The target was ribosomal RNA large subunit methyltransferase H.

Target sequence: MRVTIAAIGKAKPGILRDLYRHYAERSRWPVVLKEMEVKAKLPAPEMMAREAALLLEAVPSGARLVALDERGRDLSSADLAATLGGWRDGGTGDIAFVIGGADGLDENVRRQADLLLAFGRATWPHMMVRGMLAEQLYRAQQILAGHPYHRE

Starting minibinder: DEMRRRILELLDALDEVMQAQLRGEDVRGLIEEVQAMLRELEENANEDERAFLRLQRGNLERAVASQ

Structure prediction before any mutation:
Amino acid sequence: MRVTIAAIGKAKPGILRDLYRHYAERSRWPVVLKEMEVKAKLPAPEMMAREAALLLEAVPSGARLVALDERGRDLSSADLAATLGGWRDGGTGDIAFVIGGADGLDENVRRQADLLLAFGRATWPHMMVRGMLAEQLYRAQQILAGHPYHRE
Amino acid sequence: DEMRRRILELLDALDEVMQAQLRGEDVRGLIEEVQAMLRELEENANEDERAFLRLQRGNLERAVASQ
Repeated sequence: MRVTIAAIGKAKPGILRDLYRHYAERSRWPVVLKEMEVKAKLPAPEMMAREAALLLEAVPSGARLVALDERGRDLSSADLAATLGGWRDGGTGDIAFVIGGADGLDENVRRQADLLLAFGRATWPHMMVRGMLAEQLYRAQQILAGHPYHRE
Repeated sequence: DEMRRRILELLDALDEVMQAQLRGEDVRGLIEEVQAMLRELEENANEDERAFLRLQRGNLERAVASQ
């Protein structure tokens, strides 16, 4: 199963990029990070719409779409593993995760998503979210490869 | 540079805890080691490093709850 992470913002060298790389490099699933940004300074709704267009363009045809959104479901590692495993077992070949910029995701992206995913209710630096996602994907792989008793 | 190295060591230690737990091994000693690493790193962390360490402390707490 192939994973695409489409994210607004280009990571600079530092701990937040190291967090992402640490888990992405250990992933048994192919993971591709597509970083993008809108160069112009625009009002927030217009910026979000431009960012949404970039993110959706990066989504492979036929992929399951997961949007990272604070209003989304706060799944345990076991629940996320079960969801991803179920999609894989059901014949899904591609999963795309989309991560908006500092202003969040446009409604159009949220409406198209198969899953809205949150990482608790705490506020995180927006550039940290991709690393958190890579960590959770790695944990999900280990749970699916490990034992049924660790699914909880 | 030194902080970066120690933070990467912390990530490796946490990965070891998770792997040992999946194997059904006793991880109490490893957990104590990670707790000590976290306390030391938190003393001099900048804003991004604090967010990172907060995340890792949450991961450790989940590992403790699984014991």

All structures and binding effects here were computed rather than measured, and may be mistaken.

The first variant carried p.Leu22Ala in binder helix 1, where the leucine had rested against target His150. Under this edit, the interface was predicted to become weaker, so the starting design remained the baseline. The variant could not be placed reliably on the target. Alanine may have been too short to supply the nonpolar contact that leucine made.

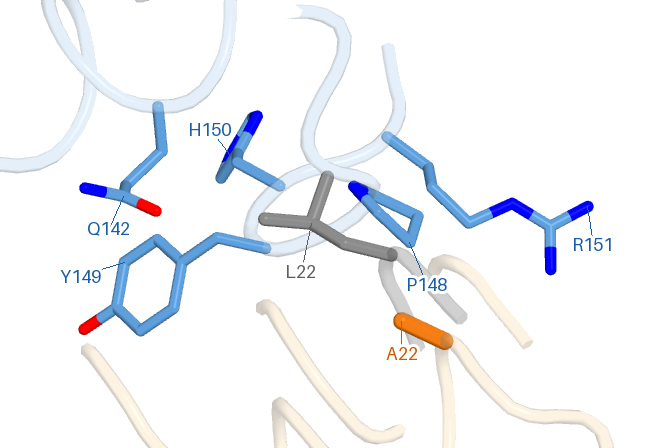
The p.Leu22Ala site, with the old side chain gray, the new one orange, and target residues including Gln142, Tyr149 and His150 blue. Throughout, dashed lines are the polar contacts of just the one model drawn; only those that persist from model to model count as bonds in the text.

The edit p.Leu22Arg replaced the same leucine beside target His150 with a long, charged side chain. According to the structural model, this decreased binding, and the leucine stayed. No dependable binding arrangement emerged. A positive charge may have been unwelcome near target Arg139 and the nonpolar Ile143.

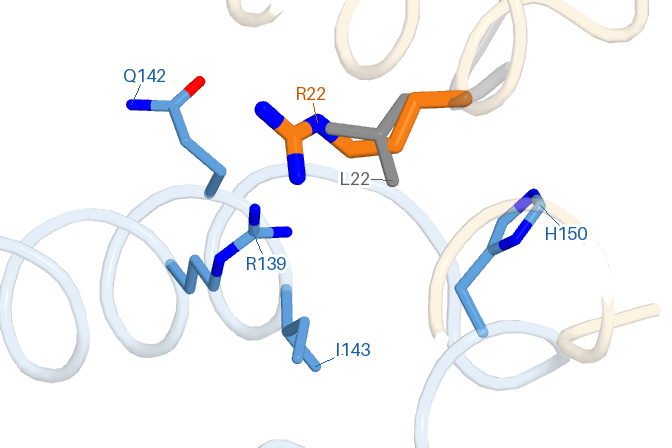
The p.Leu22Arg variant laid onto the baseline pose, with target Arg139, Gln142, Ile143 and His150.

Near the start of helix 1, p.Arg4Phe removed an arginine that formed a salt bridge with target Asp18. Relative to the baseline, the variant was predicted to bind about the same, and it was not kept. The ring lay against target Ile15, Asp18, Leu19 and His22, but the binder shifted: its Leu11, Met18 and Leu22 lost touch with target His22, Arg139 and His150, respectively. The new packing apparently just offset these losses.

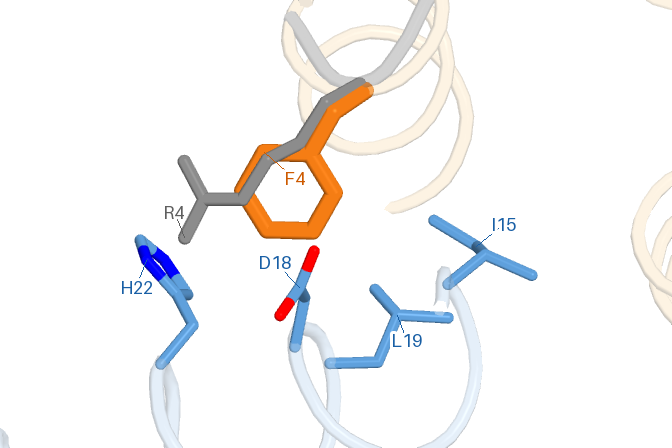
The p.Arg4Phe site, with the old binder laid onto the new pose beside target Ile15, Asp18, Leu19 and His22.

The edit p.Leu11Tyr changed a helix 1 leucine that sat against target His22 and Tyr23. For this variant, predicted binding deteriorated, and the baseline stood. Its position on the target was uncertain. A rigid ring tipped with a hydroxyl may have fitted poorly in the space that leucine occupied.

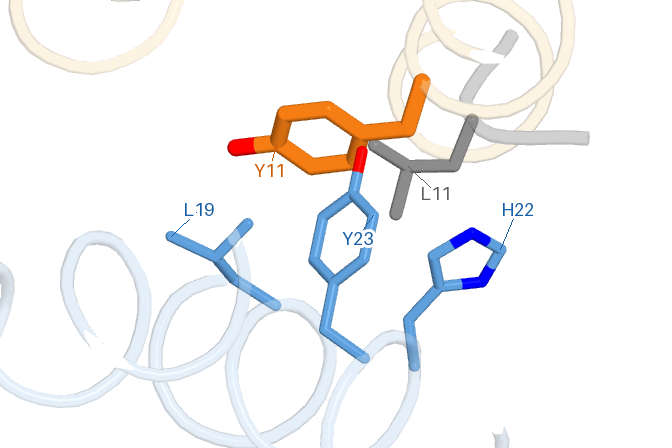
The p.Leu11Tyr site with target Leu19, His22 and Tyr23.

In helix 2, p.Glu43Ala removed a glutamate that had no consistent contact with the target. The variant showed essentially unchanged binding in the prediction and was set aside. Alanine found no partner either, which probably explained the neutral result. Elsewhere, binder Met18 gained contact with target Gln142, while binder Leu22 parted from target His150.

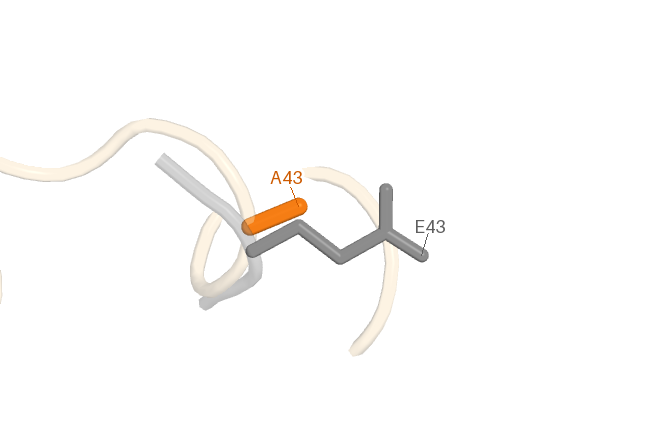
The p.Glu43Ala site, with no target residue near enough to draw.

Back in helix 1, p.Met18Val shortened a methionine that lay against target Tyr138 and Arg139. With this edit, the modelled interface became weaker, so methionine remained. The prediction gave no trustworthy pose. Valine probably lacked the reach for this patch, and its branching close to the backbone is generally less favorable in a helix.

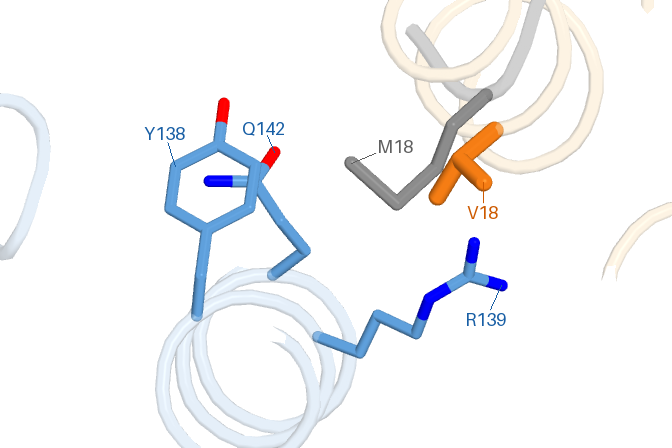
The p.Met18Val site with target Tyr138, Arg139 and Gln142.

In helix 3, p.Ala51Leu enlarged an alanine that touched target Pro125 and Met128. According to the structural model, binding was essentially unaffected, and the edit was not carried forward. Leucine met the same partners, while binder Asp48 lost contact with target Leu16. The site seemed to tolerate extra bulk without rewarding it.

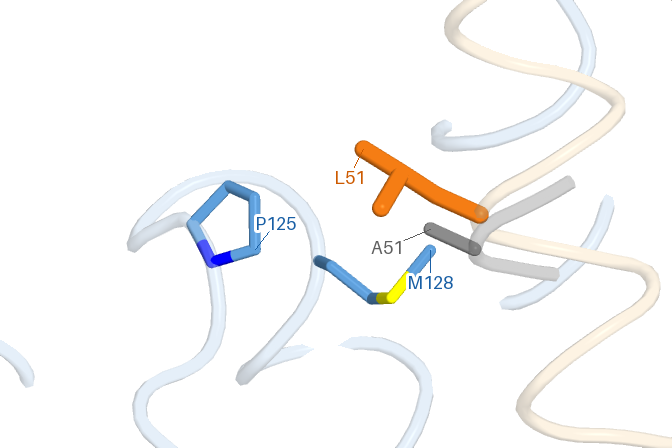
The p.Ala51Leu site with target Pro125 and Met128.

The neighboring edit p.Phe52Arg replaced a ring that nestled against target Ile15 and Leu19. Relative to the baseline, the variant was expected to bind far worse, and it was dropped. It did not settle into a reliable complex. The likely cost was exchanging hydrophobic packing for a charge that these aliphatic target residues could not compensate.

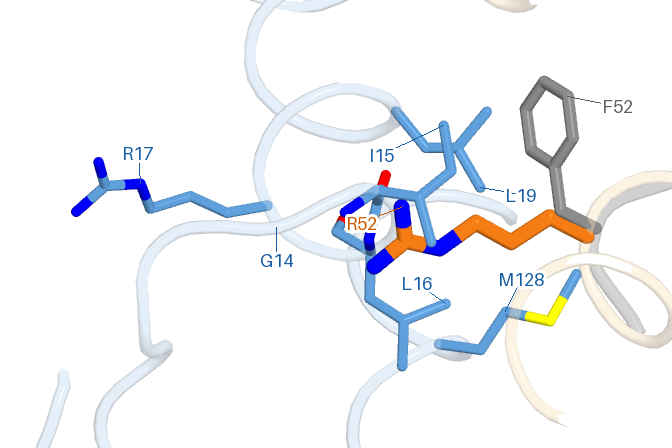
The p.Phe52Arg variant laid onto the baseline pose, with target residues including Ile15, Leu16, Leu19 and Met128.

In the middle of helix 1, p.Asp15Ser changed an aspartate that hydrogen-bonded to target His22. For this variant, computed binding deteriorated sharply, and aspartate stayed. New contacts could not be assigned with confidence. Serine can form hydrogen bonds, but it probably lacked the reach and negative charge suited to the area around target His22 and Arg26.

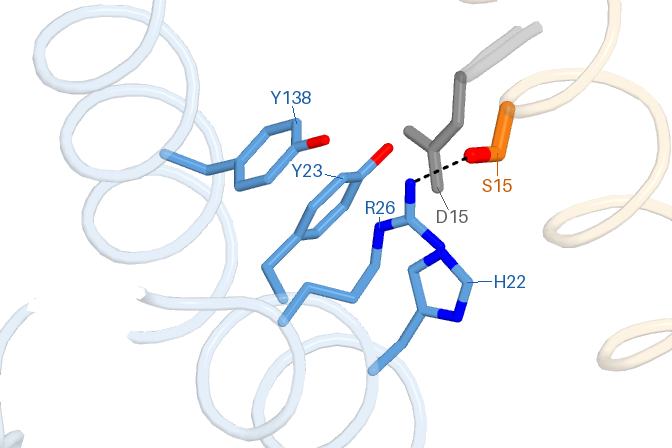
The p.Asp15Ser site with target His22, Tyr23, Arg26 and Tyr138.

The edit p.Asp15Ile put a hydrophobic residue in place of that same partner of target His22. The variant showed reduced binding in the prediction and was not kept. Its placement remained unresolved. Isoleucine's side chain cannot form hydrogen bonds, and nonpolar bulk seemed a poor substitute for the carboxylate.

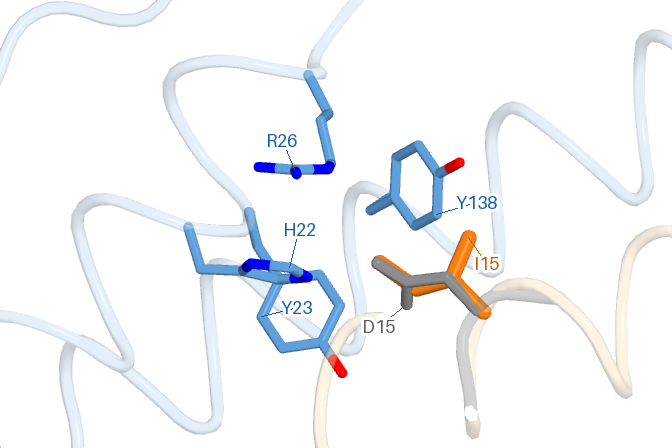
The p.Asp15Ile variant laid onto the baseline pose, with target His22, Tyr23, Arg26 and Tyr138.

With p.Met18Phe, an aromatic ring replaced the helix 1 methionine that touched target Tyr138 and Arg139. Under this edit, the interface was predicted to become stronger, and the variant became the baseline. Phenylalanine packed against target Arg139, Gln142 and Ile143. A broad, rigid side chain probably covered this stretch of target helix more fully, consistent with the poorer result for the small valine.

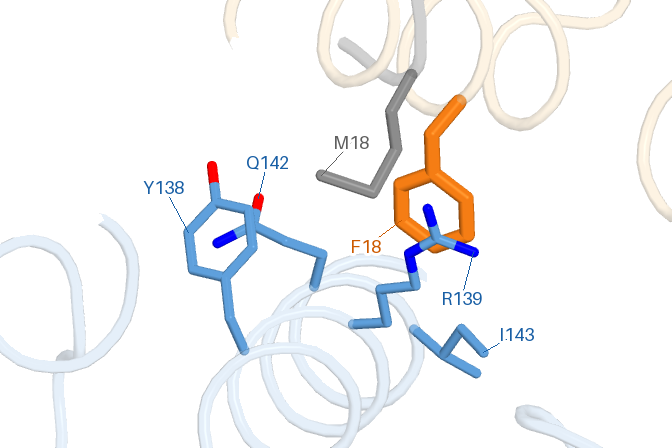
The p.Met18Phe site with target Tyr138, Arg139, Gln142 and Ile143.

On that background, p.Leu14Gln altered a helix 1 leucine with no persistent target contact. According to the structural model, binding increased greatly, and the edit joined p.Met18Phe in the baseline. Glutamine only grazed target Arg139, so the contacts did not explain a gain this large. An indirect effect on how the binder's helices sat together was possible.

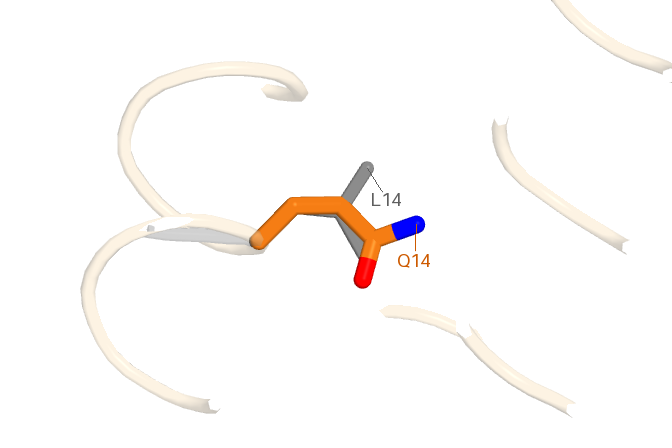
The p.Leu14Gln site, with no target residue near enough to draw.

In helix 3, p.Arg54Phe replaced an arginine that hydrogen-bonded to the backbone of target Thr123 and leaned on Trp124 in the same loop. Relative to the baseline, the variant was predicted to bind far worse, and arginine was retained. Phenylalanine still touched Trp124 but could not make the hydrogen bond. Binder Gln19, Asp48 and Ala51 also lost their packing against target Gln142, Leu16 and Pro125, respectively, suggesting that the arginine helped seat the whole binder.

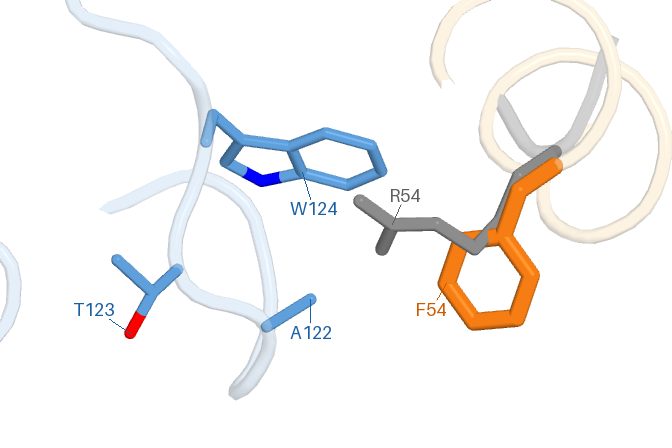
The p.Arg54Phe site with target Ala122, Thr123 and Trp124.

The edit p.Asp15Glu lengthened the helix 1 aspartate, which in this baseline hydrogen-bonded to target His22 and Tyr23 and rested against the latter. For this variant, predicted binding deteriorated severely, and the edit was discarded. Glutamate instead packed against and hydrogen-bonded to target Tyr138. Binder Gln19 lost its own bond to that tyrosine, binder Asp12 its salt bridge with target Arg26, and binder Arg4 its packing against target Asp18. Since the charge was preserved, the extra length probably upset the surrounding polar network.

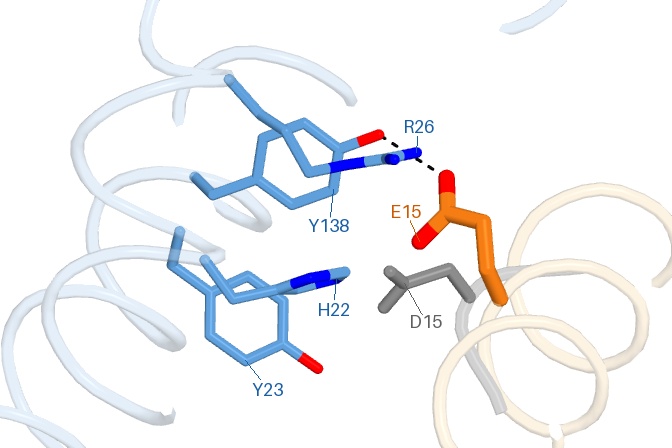
The p.Asp15Glu site with target His22, Tyr23, Arg26 and Tyr138.

Further along helix 3, p.Asn59Trp replaced an asparagine that hydrogen-bonded to target Glu135. The variant showed greatly reduced binding in the model, leaving the baseline as it was. Tryptophan lay against target Met132, Glu135 and Gln136 without that bond, and binder Asp15 moved from target His22 and Tyr23 to Tyr138. The added bulk apparently could not make up for losing a compact polar partner to the glutamate.

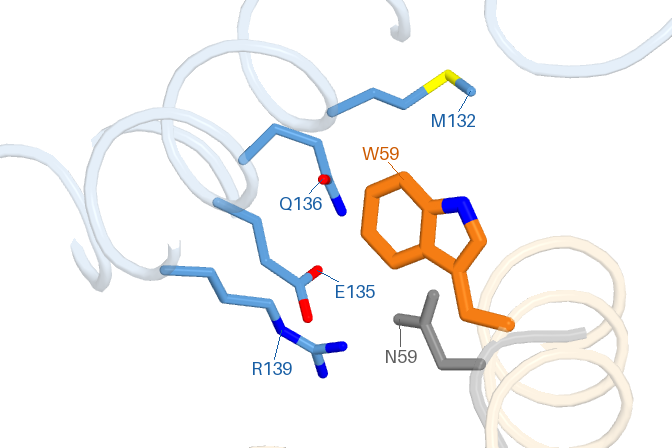
The p.Asn59Trp site with target Met132, Glu135, Gln136 and Arg139.

The edit p.Phe52Val put a smaller hydrophobic residue in place of the helix 3 ring that contacted target Ile15 and Leu19. With this edit, the computed interface became stronger, and the variant became the baseline. Valine touched target Ile15 and Met128. Binder Asp12 gained a hydrogen bond to target His22, binder Asp15 traded its bonds to target His22 and Tyr23 for bonding and packing with Tyr138, and binder Leu11 left target Tyr23. Valine may have let the binder settle more comfortably while, unlike arginine, keeping the patch nonpolar.

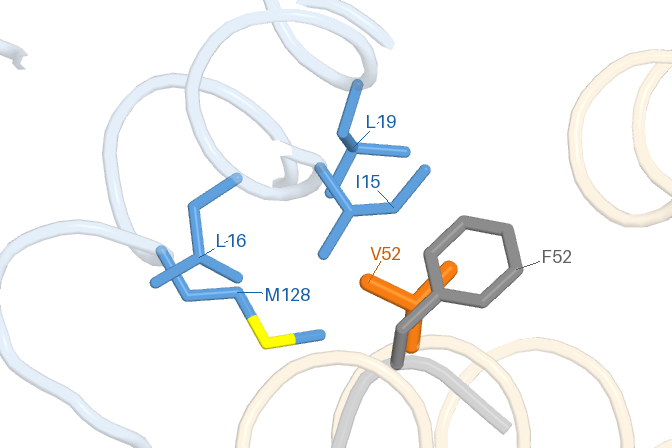
The p.Phe52Val site with target Ile15, Leu16, Leu19 and Met128.

In helix 1, p.Leu22Met changed the leucine that now rested against target Gln142 and Ile143. According to the structural model, binding stayed about the same, and leucine was kept. Methionine touched the same residues. Together with the alanine and arginine results, this suggested that the position needed a reasonably large nonpolar side chain, with some freedom of shape.

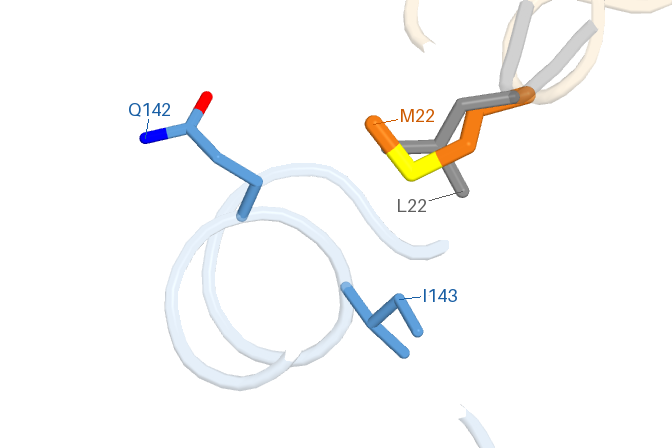
The p.Leu22Met site with target Gln142 and Ile143.

The best design overall combined p.Leu14Gln, p.Met18Phe and p.Phe52Val. It was predicted to bind far better than the start, and its interface was modelled with confidence.

Final minibinder: DEMRRRILELLDAQDEVFQAQLRGEDVRGLIEEVQAMLRELEENANEDERAVLRLQRGNLERAVASQ

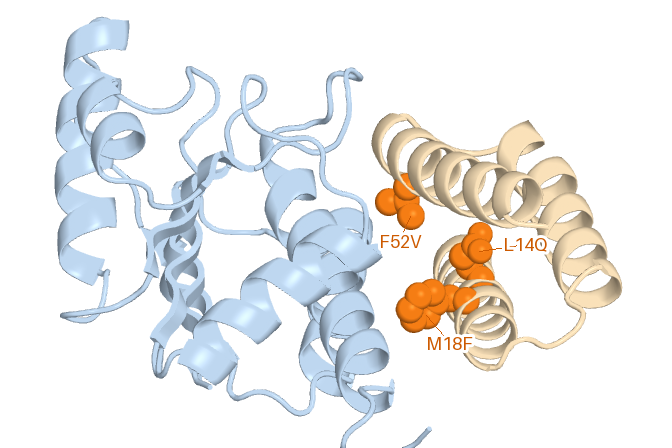
The whole final complex, with the target pale blue, the binder pale orange, and side chains that differ from the start as orange spheres.

Overall, the predictions favored an interface carried by binder helices 1 and 3, with hydrophobic residues sized to their sites. These were phenylalanine at 18 against target Arg139, Gln142 and Ile143, leucine or methionine at 22 beside it, leucine at 11 against target Leu19 and His22, and a compact valine at 52 against target Ile15 and Met128. Binder Ile7 and Leu55 added packing but were never varied. Glutamine was strongly preferred to leucine at 14, for unclear reasons.

Among polar binder residues, the predictions favored keeping aspartate at 15, finally paired with target Tyr138, arginine at 54 for the target loop at Thr123 and Trp124, and asparagine at 59 for target Glu135. Binder Arg4 and Asp12 supplied salt bridges, though the former was replaceable. The predictions argued against arginine at 22 or 52, short side chains at 18 or 22, tyrosine at 11, aromatic replacements at 54 or 59, and even the conservative change to glutamate at 15.